The binder covered a patch of a phage head-tail adapter protein from Coriobacteriia where strands met loops. The strands offered valine, cysteine, tyrosine and threonine side chains, while the loops added two aromatic rings and a proline-glycine stretch with backbone available for hydrogen bonding. Nothing was tested in the laboratory; all structures and effects on binding were a model's predictions.

Target sequence: MQGEQVTVIRRTAKRDELGEPAGFTEEREQVENVVVYPGATADLAASRPEGVTVAFTLCFPKSYEGELRGCSVLVRGVEHKVVGDPQRYAPENTPGDWNLTAEVSRTDG

Starting nanobody (VHH): EVQLVESGGGVVQPGGSLRLSCVASRISYRLPFMAWYRQTPGNQRDWLATILYPGAASYADSVKGRFTVSRDNAKNTVYLQMNSLRPEDTALYYCRDGGGGYWGQGTLVTVSS

Predicted structure:
């Protein structure tokens, strides 16, 4: 299966000079060749917080070097939140094209 | 430490098929990815295929289209389906835990008329 394009969205809160909330800085990056799997396996469901439903499990290619913790991902045009802090394996230990698996949940619930 | 056990090797005629299995045990977490290699006497181990959890697969050009890697995540098992086997596929086949760098003992595949 060939991967598909997703968009990674990173939002960073801003504060004014008085320390008050002042909106967000938003960065968007299109990432090619992400393999998208529906849902999650049963072995992951027992470790999730109650109420979190994994919509997709995504495999990111080695060419993507960004950090996913705290990010959102547009999958087929719909925004999802990255679950936890996905970690990549070092490229020298991972022959093949993909080295990072991330679970994402729907933002609406 | 992680233990990897390959099985399913044997003797098969050219054009035949075999399905290899690699079962992982003594693990405290989901294996992130597994890889298959093969080795002939006097040579280095050659990479064949890698499968990243939950199922993204990459292949070496020499086996693309003939071999398929898959995994059963509930059983911590990775499979290598080998079709259209040729005499040059004769080798000792190993699985490797990509995260910890552990190797199995190998399973012998002989393709011979």
């Amino acid at each position: 299966m060939q991967g598909e394009q997703v968009t990674v969205i990173r939002r960073t809160a801003k504060r004014d000079e008085l320390g008050e909330p002042a909106g967000f800085t938003e960065e968007r990056e299109q990432v090619e060749n992400v393999v998208v799997y529906p849902g999650a396996t049963a072995d992951l469901a027992a470790s999730r917080p109650e109420g979190v439903t994994v919509a997709f499990t995504l495999c990111f290619p080695k060419s993507y070097e960004g950090e996913l913790r705290g990010c959102s991902v547009l999958v087929r045009g719909v925004e999802h939140k990255v679950v936890g802090d996905p970690q990549r394996y070092a490229p020298e230990n991972t022959p093949g094209d993909w080295n990072l698996t991330a679970e994402v949940s729907r933002t609406d619930g | 430490e992680v233990q990897l056990v390959e099985s399913g090797g044997g003797v098969v005629q050219p054009g035949g098929s075999l399905r290899l299995s690699c079962v992982a045990s003594r693990i405290s977490y989901r294996l992130p990815f597994m890889a298959w290699y093969r080795q002939t006497p006097g040579n280095q181990r050659d990479w064949l295929a890698t499968i990243l959890y939950p199922g993204a697969a990459s292949y070496a050009d020499s086996v693309k289209g003939r071999f398929t890697v898959s995994r059963d995540n509930a059983k911590n098992t990775v499979y290598l389906q080998m079709n259209s086997l040729r005499p040059e596929d004769t080798a000792l086949y190993y699985c490797r835990d990509g995260g910890g760098g552990y190797w199995g003992q190998g399973t012998l595949v002989t393709v011979s008329s």

Numbering is sequential along each chain and follows no antibody scheme. The nanobody's second binding loop, CDR2, supplied most of the starting contacts through positions 50 to 58. In CDR1, P32 and F33 lay against target Y89, while framework W47 rested on target P95 and G96. Every substitution was made in the binder, on the current lead, which at first was the starting design.

## Candidate 1: position 55

G to S at position 55 added a small side chain to a residue whose backbone hydrogen bonded to target Y37. The candidate was predicted to bind worse, and its pose was uncertain. Glycine may have suited a tight space or a backbone turn that other residues adopt less easily.

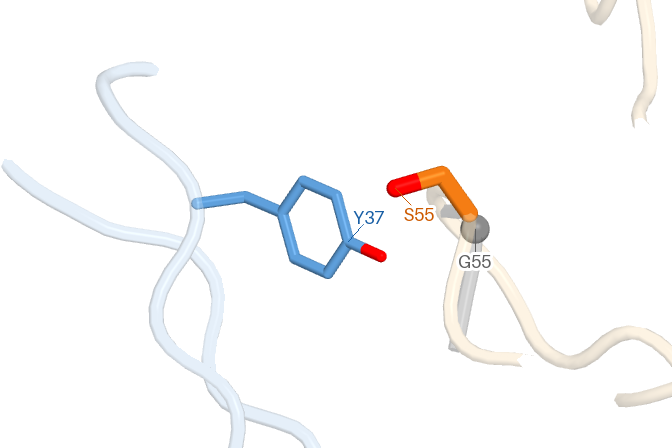
G to S at position 55 is overlaid on the earlier pose near target Y37, with the old side chain gray, the new one orange and the target's residues blue. Throughout, dashed lines are the polar contacts of just the one model drawn; a bond that most other predictions lack is treated as absent in the text.

## Candidate 2: position 33

F to H at position 33 changed the ring lying against target Y89 and T94. By the model, binding became far less likely. No reliable pose emerged, but the smaller, more polar histidine probably packed less well against the tyrosine.

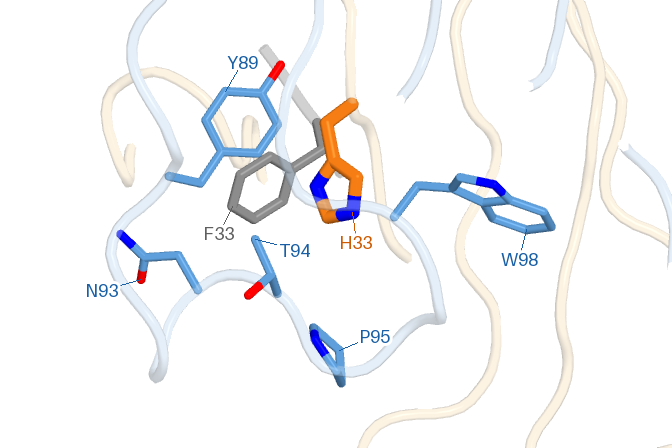
F to H at position 33 is shown with target Y89, T94 and P95.

## Candidate 3: position 58

S to H at position 58 replaced a serine that touched target G96 and hydrogen bonded to the backbone of target D97. This was predicted to destabilize the complex greatly. Histidine could not be placed with confidence, and may have been too bulky to sit so near the target's backbone.

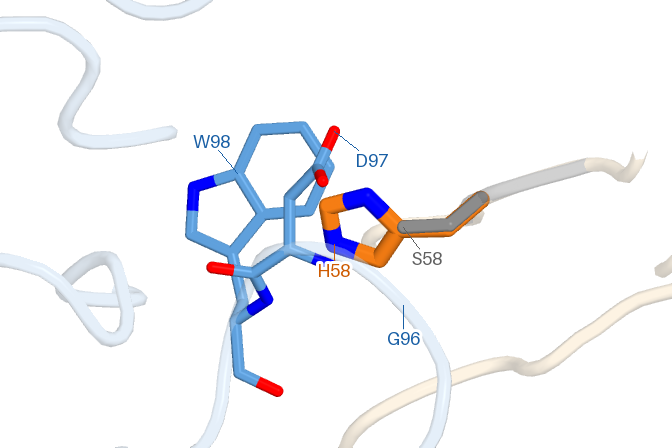
S to H at position 58 is overlaid on the earlier pose beside target G96, D97 and W98.

## Candidate 4: position 50

T to N at position 50 altered a residue that rested on target P95 and hydrogen bonded to its backbone. Predicted binding was worse, with no dependable structure. Asparagine can also donate hydrogen bonds, so threonine's shorter reach and branched shape may have mattered.

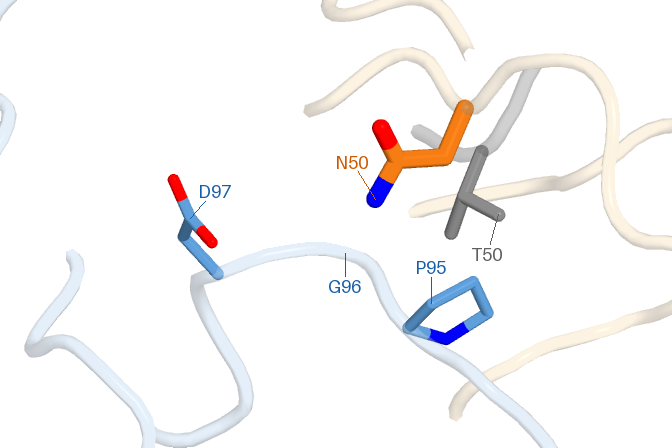
T to N at position 50 appears with target P95, G96 and D97.

## Candidate 5: positions 30, 32 and 98

This candidate combined R to P at position 30, P to L at position 32 and G to N at position 98. Binder R30 had grazed target D43, P32 had touched target Y89, and G98 had no steady partner. The model judged binding less likely and left the pose unresolved. Moving a proline within CDR1 might have reshaped the loop, although no substitution could be blamed individually.

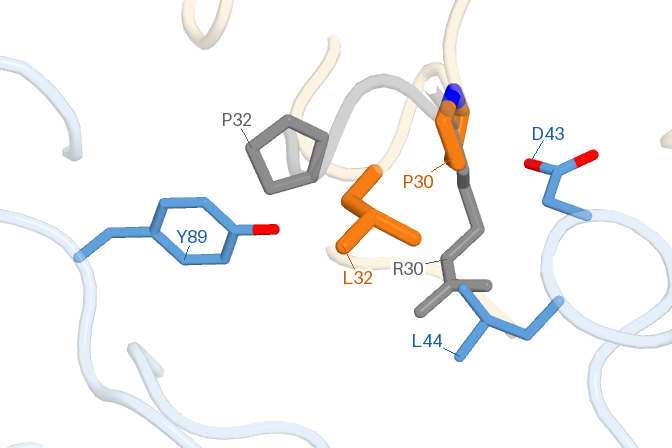
R to P at position 30 and P to L at position 32 appear with target D43, L44 and Y89.

## Candidate 6: positions 30, 55 and 58

R to Y at position 30, G to F at position 55 and S to F at position 58 introduced three rings. The old residues had met target D43 (faintly), Y37, and G96 and D97, respectively. The candidate was predicted to bind far worse and had no trustworthy pose. Crowding along CDR2 was plausible, since smaller replacements at 55 and 58 had already fared poorly.

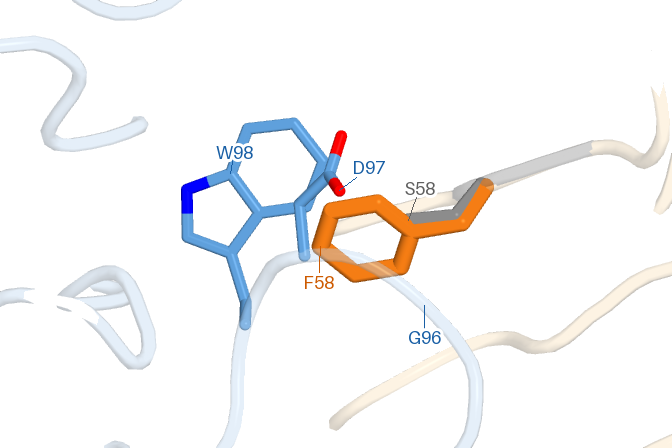
S to F at position 58 is overlaid on the earlier pose near target G96, D97 and W98.

## Candidate 7: position 101

G to N at position 101 changed a CDR3 residue with no steady target contact. It was predicted to stabilize the complex, and this candidate became the current lead. The asparagine made no steady contact either, but binder R96 gained a hydrogen bond to the backbone of target N93. The benefit was probably indirect, perhaps from restricting a flexible loop.

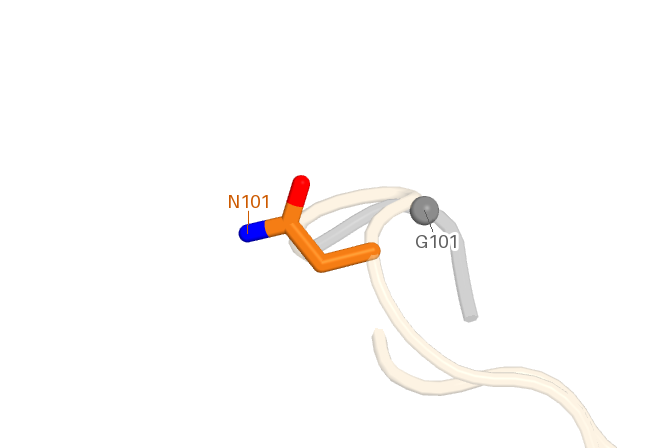
G to N at position 101 is shown with no target residue close enough to draw.

## Candidate 8: position 30

R to L at position 30 removed an arginine that, in the current lead, formed a salt bridge with target E103. The model rated binding far less likely and gave no clear placement. Leucine cannot pair with an acidic side chain, so the lost charge was a likely cause.

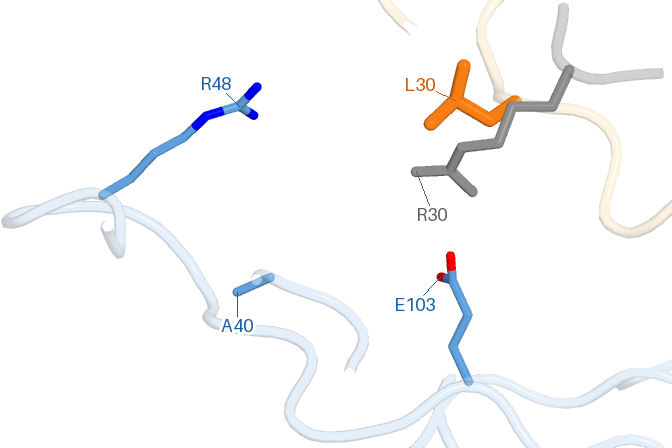
R to L at position 30 appears with target A40, R48 and E103.

## Candidate 9: position 58

S to Q at position 58 lengthened the polar residue that met target G96 and the backbone of D97. Predicted binding was much worse, and the new contacts were uncertain. Together with the histidine result, this suggested that hydrogen bonding ability was not enough without serine's compact geometry.

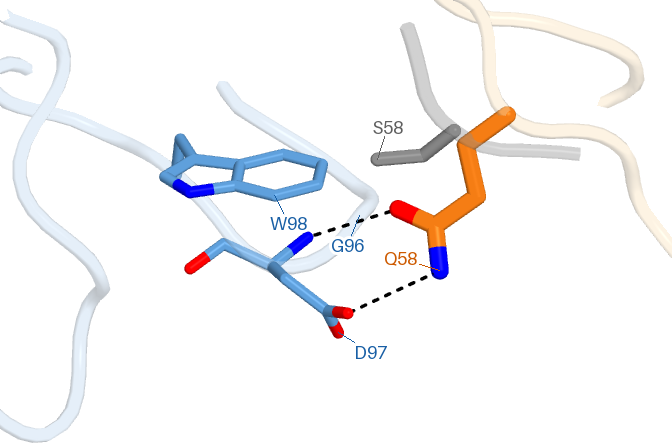
S to Q at position 58 is shown beside target G96, D97 and W98.

## Candidate 10: position 52

L to S at position 52 shortened a side chain nestled among target C59, Y89, W98 and N99. The substitution was predicted to destabilize the complex. Although the pose was unsettled, a small polar serine would probably have left this largely hydrophobic site underfilled.

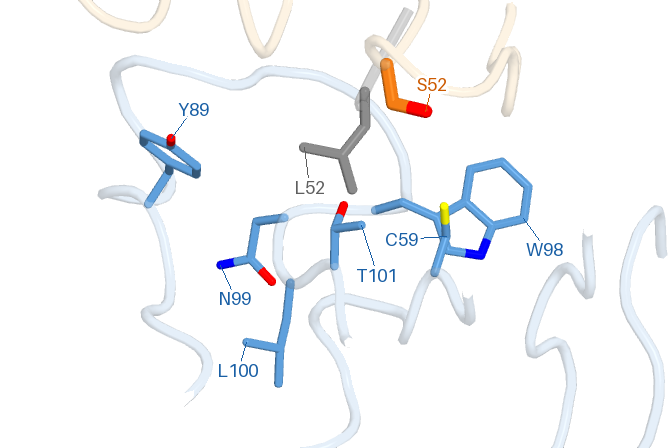
L to S at position 52 appears among target C59, Y89, W98 and N99.

## Candidate 11: positions 50, 53 and 58

T to D at position 50 came with Y to L at position 53 and S to G at position 58. The original residues had hydrogen bonded to target P95, T101 and D97, respectively, and all had made packing contacts. Binding was far less likely by the model, with no reliable pose. An acid near backbone carbonyls or the missing serine hydroxyl could have contributed, but the effects were inseparable.

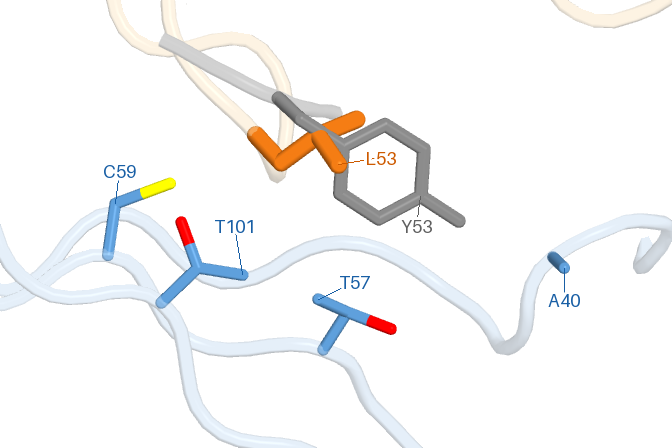
Y to L at position 53 is overlaid on the earlier pose near target T57, C59 and T101.

## Candidate 12: position 55

G to V at position 55 put a branched side chain where glycine's backbone bonded to target Y37. This candidate was predicted to bind far worse and could not be positioned confidently. As with serine, the likely problem was too little room or a backbone shape that favored glycine.

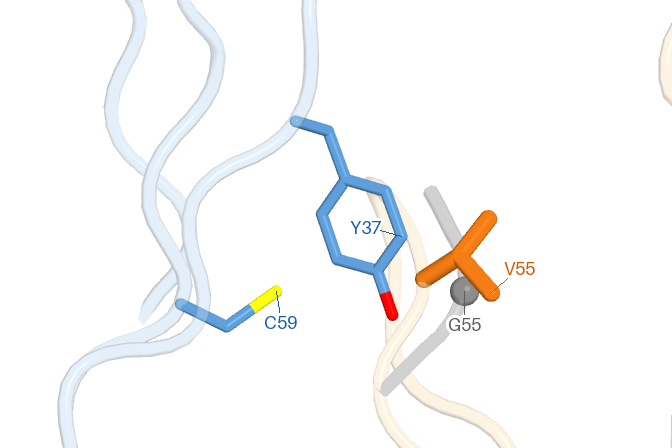
G to V at position 55 is overlaid on the earlier pose beside target Y37 and C59.

## Candidate 13: positions 53, 57 and 58

The substitutions were Y to M at position 53, A to F at position 57 and S to N at position 58. Binder Y53 had engaged target T101, A57 had brushed target W98, and S58 had met target G96 and D97. Together they were predicted to destabilize the complex severely, leaving its arrangement unclear. Losing S58 might have sufficed, though the other two changes were never tested alone.

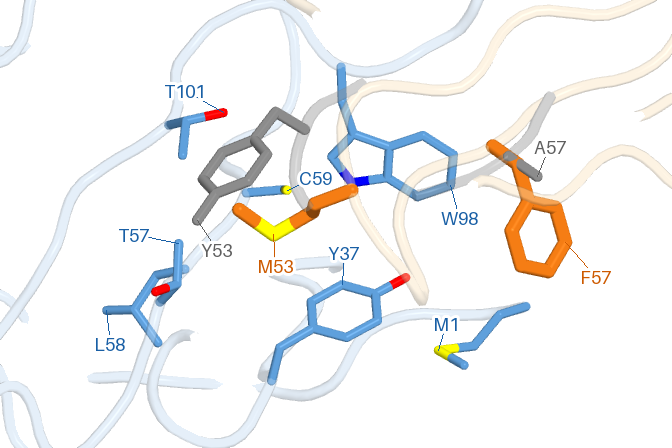
Y to M at position 53 and A to F at position 57 are overlaid on the earlier pose near target Y37, C59, W98 and T101.

## Candidate 14: positions 52, 53 and 96

L to N at position 52, Y to R at position 53 and R to D at position 96 were made together. Binder L52 had filled the site around target C59 and W98, Y53 had contacted target T101, and R96 had bonded to target N93. Predicted binding was far worse, and no dependable contacts emerged. Lost hydrophobic packing and the charge reversal were both possible causes.

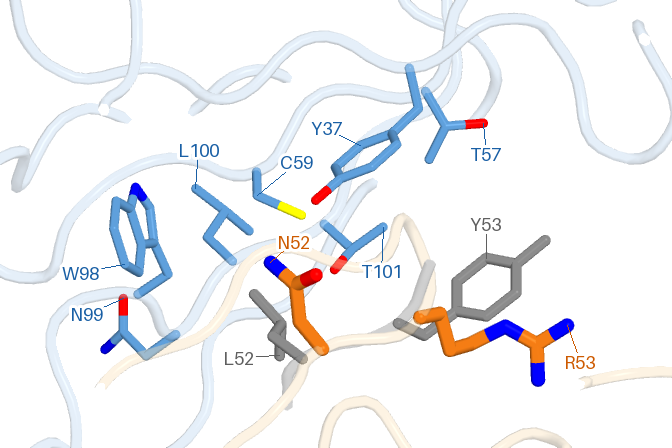
L to N at position 52 and Y to R at position 53 are overlaid on the earlier pose near target C59, W98, N99 and T101.

## Candidate 15: positions 33, 99 and 100

F to Y at position 33 accompanied G to E at position 99 and G to V at position 100. Binder F33 had lain against target Y89, T94 and P95, while neither glycine had a steady partner. The candidate was predicted to bind better and became the current lead, retaining N101.

Binder Y33 stayed against target Y89, E99 touched that same ring and hydrogen bonded to the backbone of target A90, and V100 made no steady contact. Elsewhere, binder R30 gained a salt bridge to target D43, L52 reached target L100, and R96 hydrogen bonded to target T94. Binder W47, T50 and Y53 lost packing against target G96, P95 and T101, respectively. The added CDR3 contacts may have driven the gain, but no substitution was isolated.

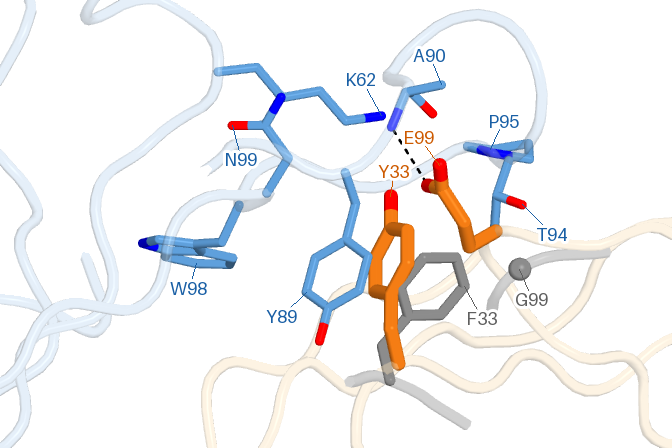
F to Y at position 33 and G to E at position 99 appear with target Y89, A90, T94 and P95.

## Candidate 16: position 54

P to F at position 54 replaced a proline seated against target Y37 and T57. The model found binding far less likely and offered no convincing pose. Proline probably helped shape the CDR2 turn, where a large aromatic ring may also have lacked room.

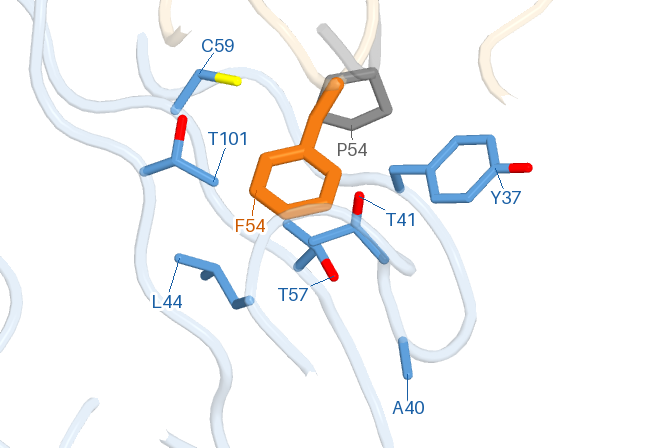
P to F at position 54 is overlaid on the earlier pose near target Y37, A40 and T57.

## Candidate 17: position 32

P to I at position 32 exchanged a proline that, in the current lead, touched target D43. This was predicted to stabilize the complex and was carried forward. Isoleucine lay against target Y89, plausibly a better partner for a hydrophobic side chain than aspartate. The binder's own Y37 gained a hydrogen bond to target T94 and its E99 gained one to target N93, while binder G98 lost a backbone bond to target T94.

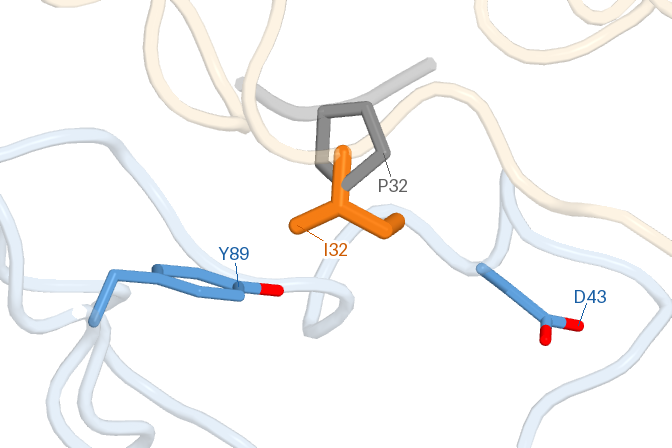
P to I at position 32 is shown with target D43 and Y89.

## The resulting design

Candidate 17 was the best overall, predicted to bind far better than the starting design and modelled with a confident interface. It carried P to I at position 32, F to Y at position 33, G to E at position 99, G to V at position 100 and G to N at position 101.

Final sequence: EVQLVESGGGVVQPGGSLRLSCVASRISYRLIYMAWYRQTPGNQRDWLATILYPGAASYADSVKGRFTVSRDNAKNTVYLQMNSLRPEDTALYYCRDGEVNYWGQGTLVTVSS

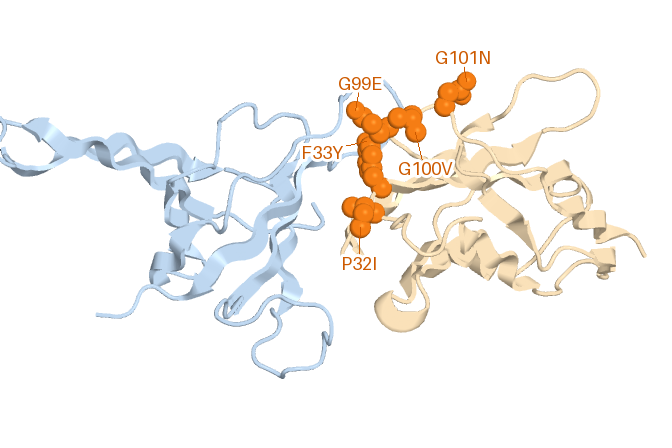
The whole final complex is shown with the target pale blue, the binder pale orange and side chains that differ from the start as orange spheres.

## What the target wanted from a binder

The predictions favored keeping CDR2 intact as the core of the interface. That meant hydrophobic L52 among target C59, Y89 and W98, proline and glycine at 54 and 55 beside target Y37, and short hydroxyl side chains at 50 and 58 facing the backbone of target P95 and D97. Binder Y53 and A56 added packing and backbone hydrogen bonds, though Y53 was never changed alone and A56 was never changed.

Around that core, the model favored a hydrophobic residue at 32 and a large aromatic at 33, both against target Y89. Polar contacts from binder Y37, R96 and E99 to the target loop from A90 to T94 accompanied the gains, and asparagine was preferred to glycine at 101. Arginine at 30 seemed worth keeping, although its partner varied and it was absent from the final interface contacts. The predictions argued against added bulk at 54, 55 or 58, a polar residue at 52, asparagine at 50 and histidine at 33.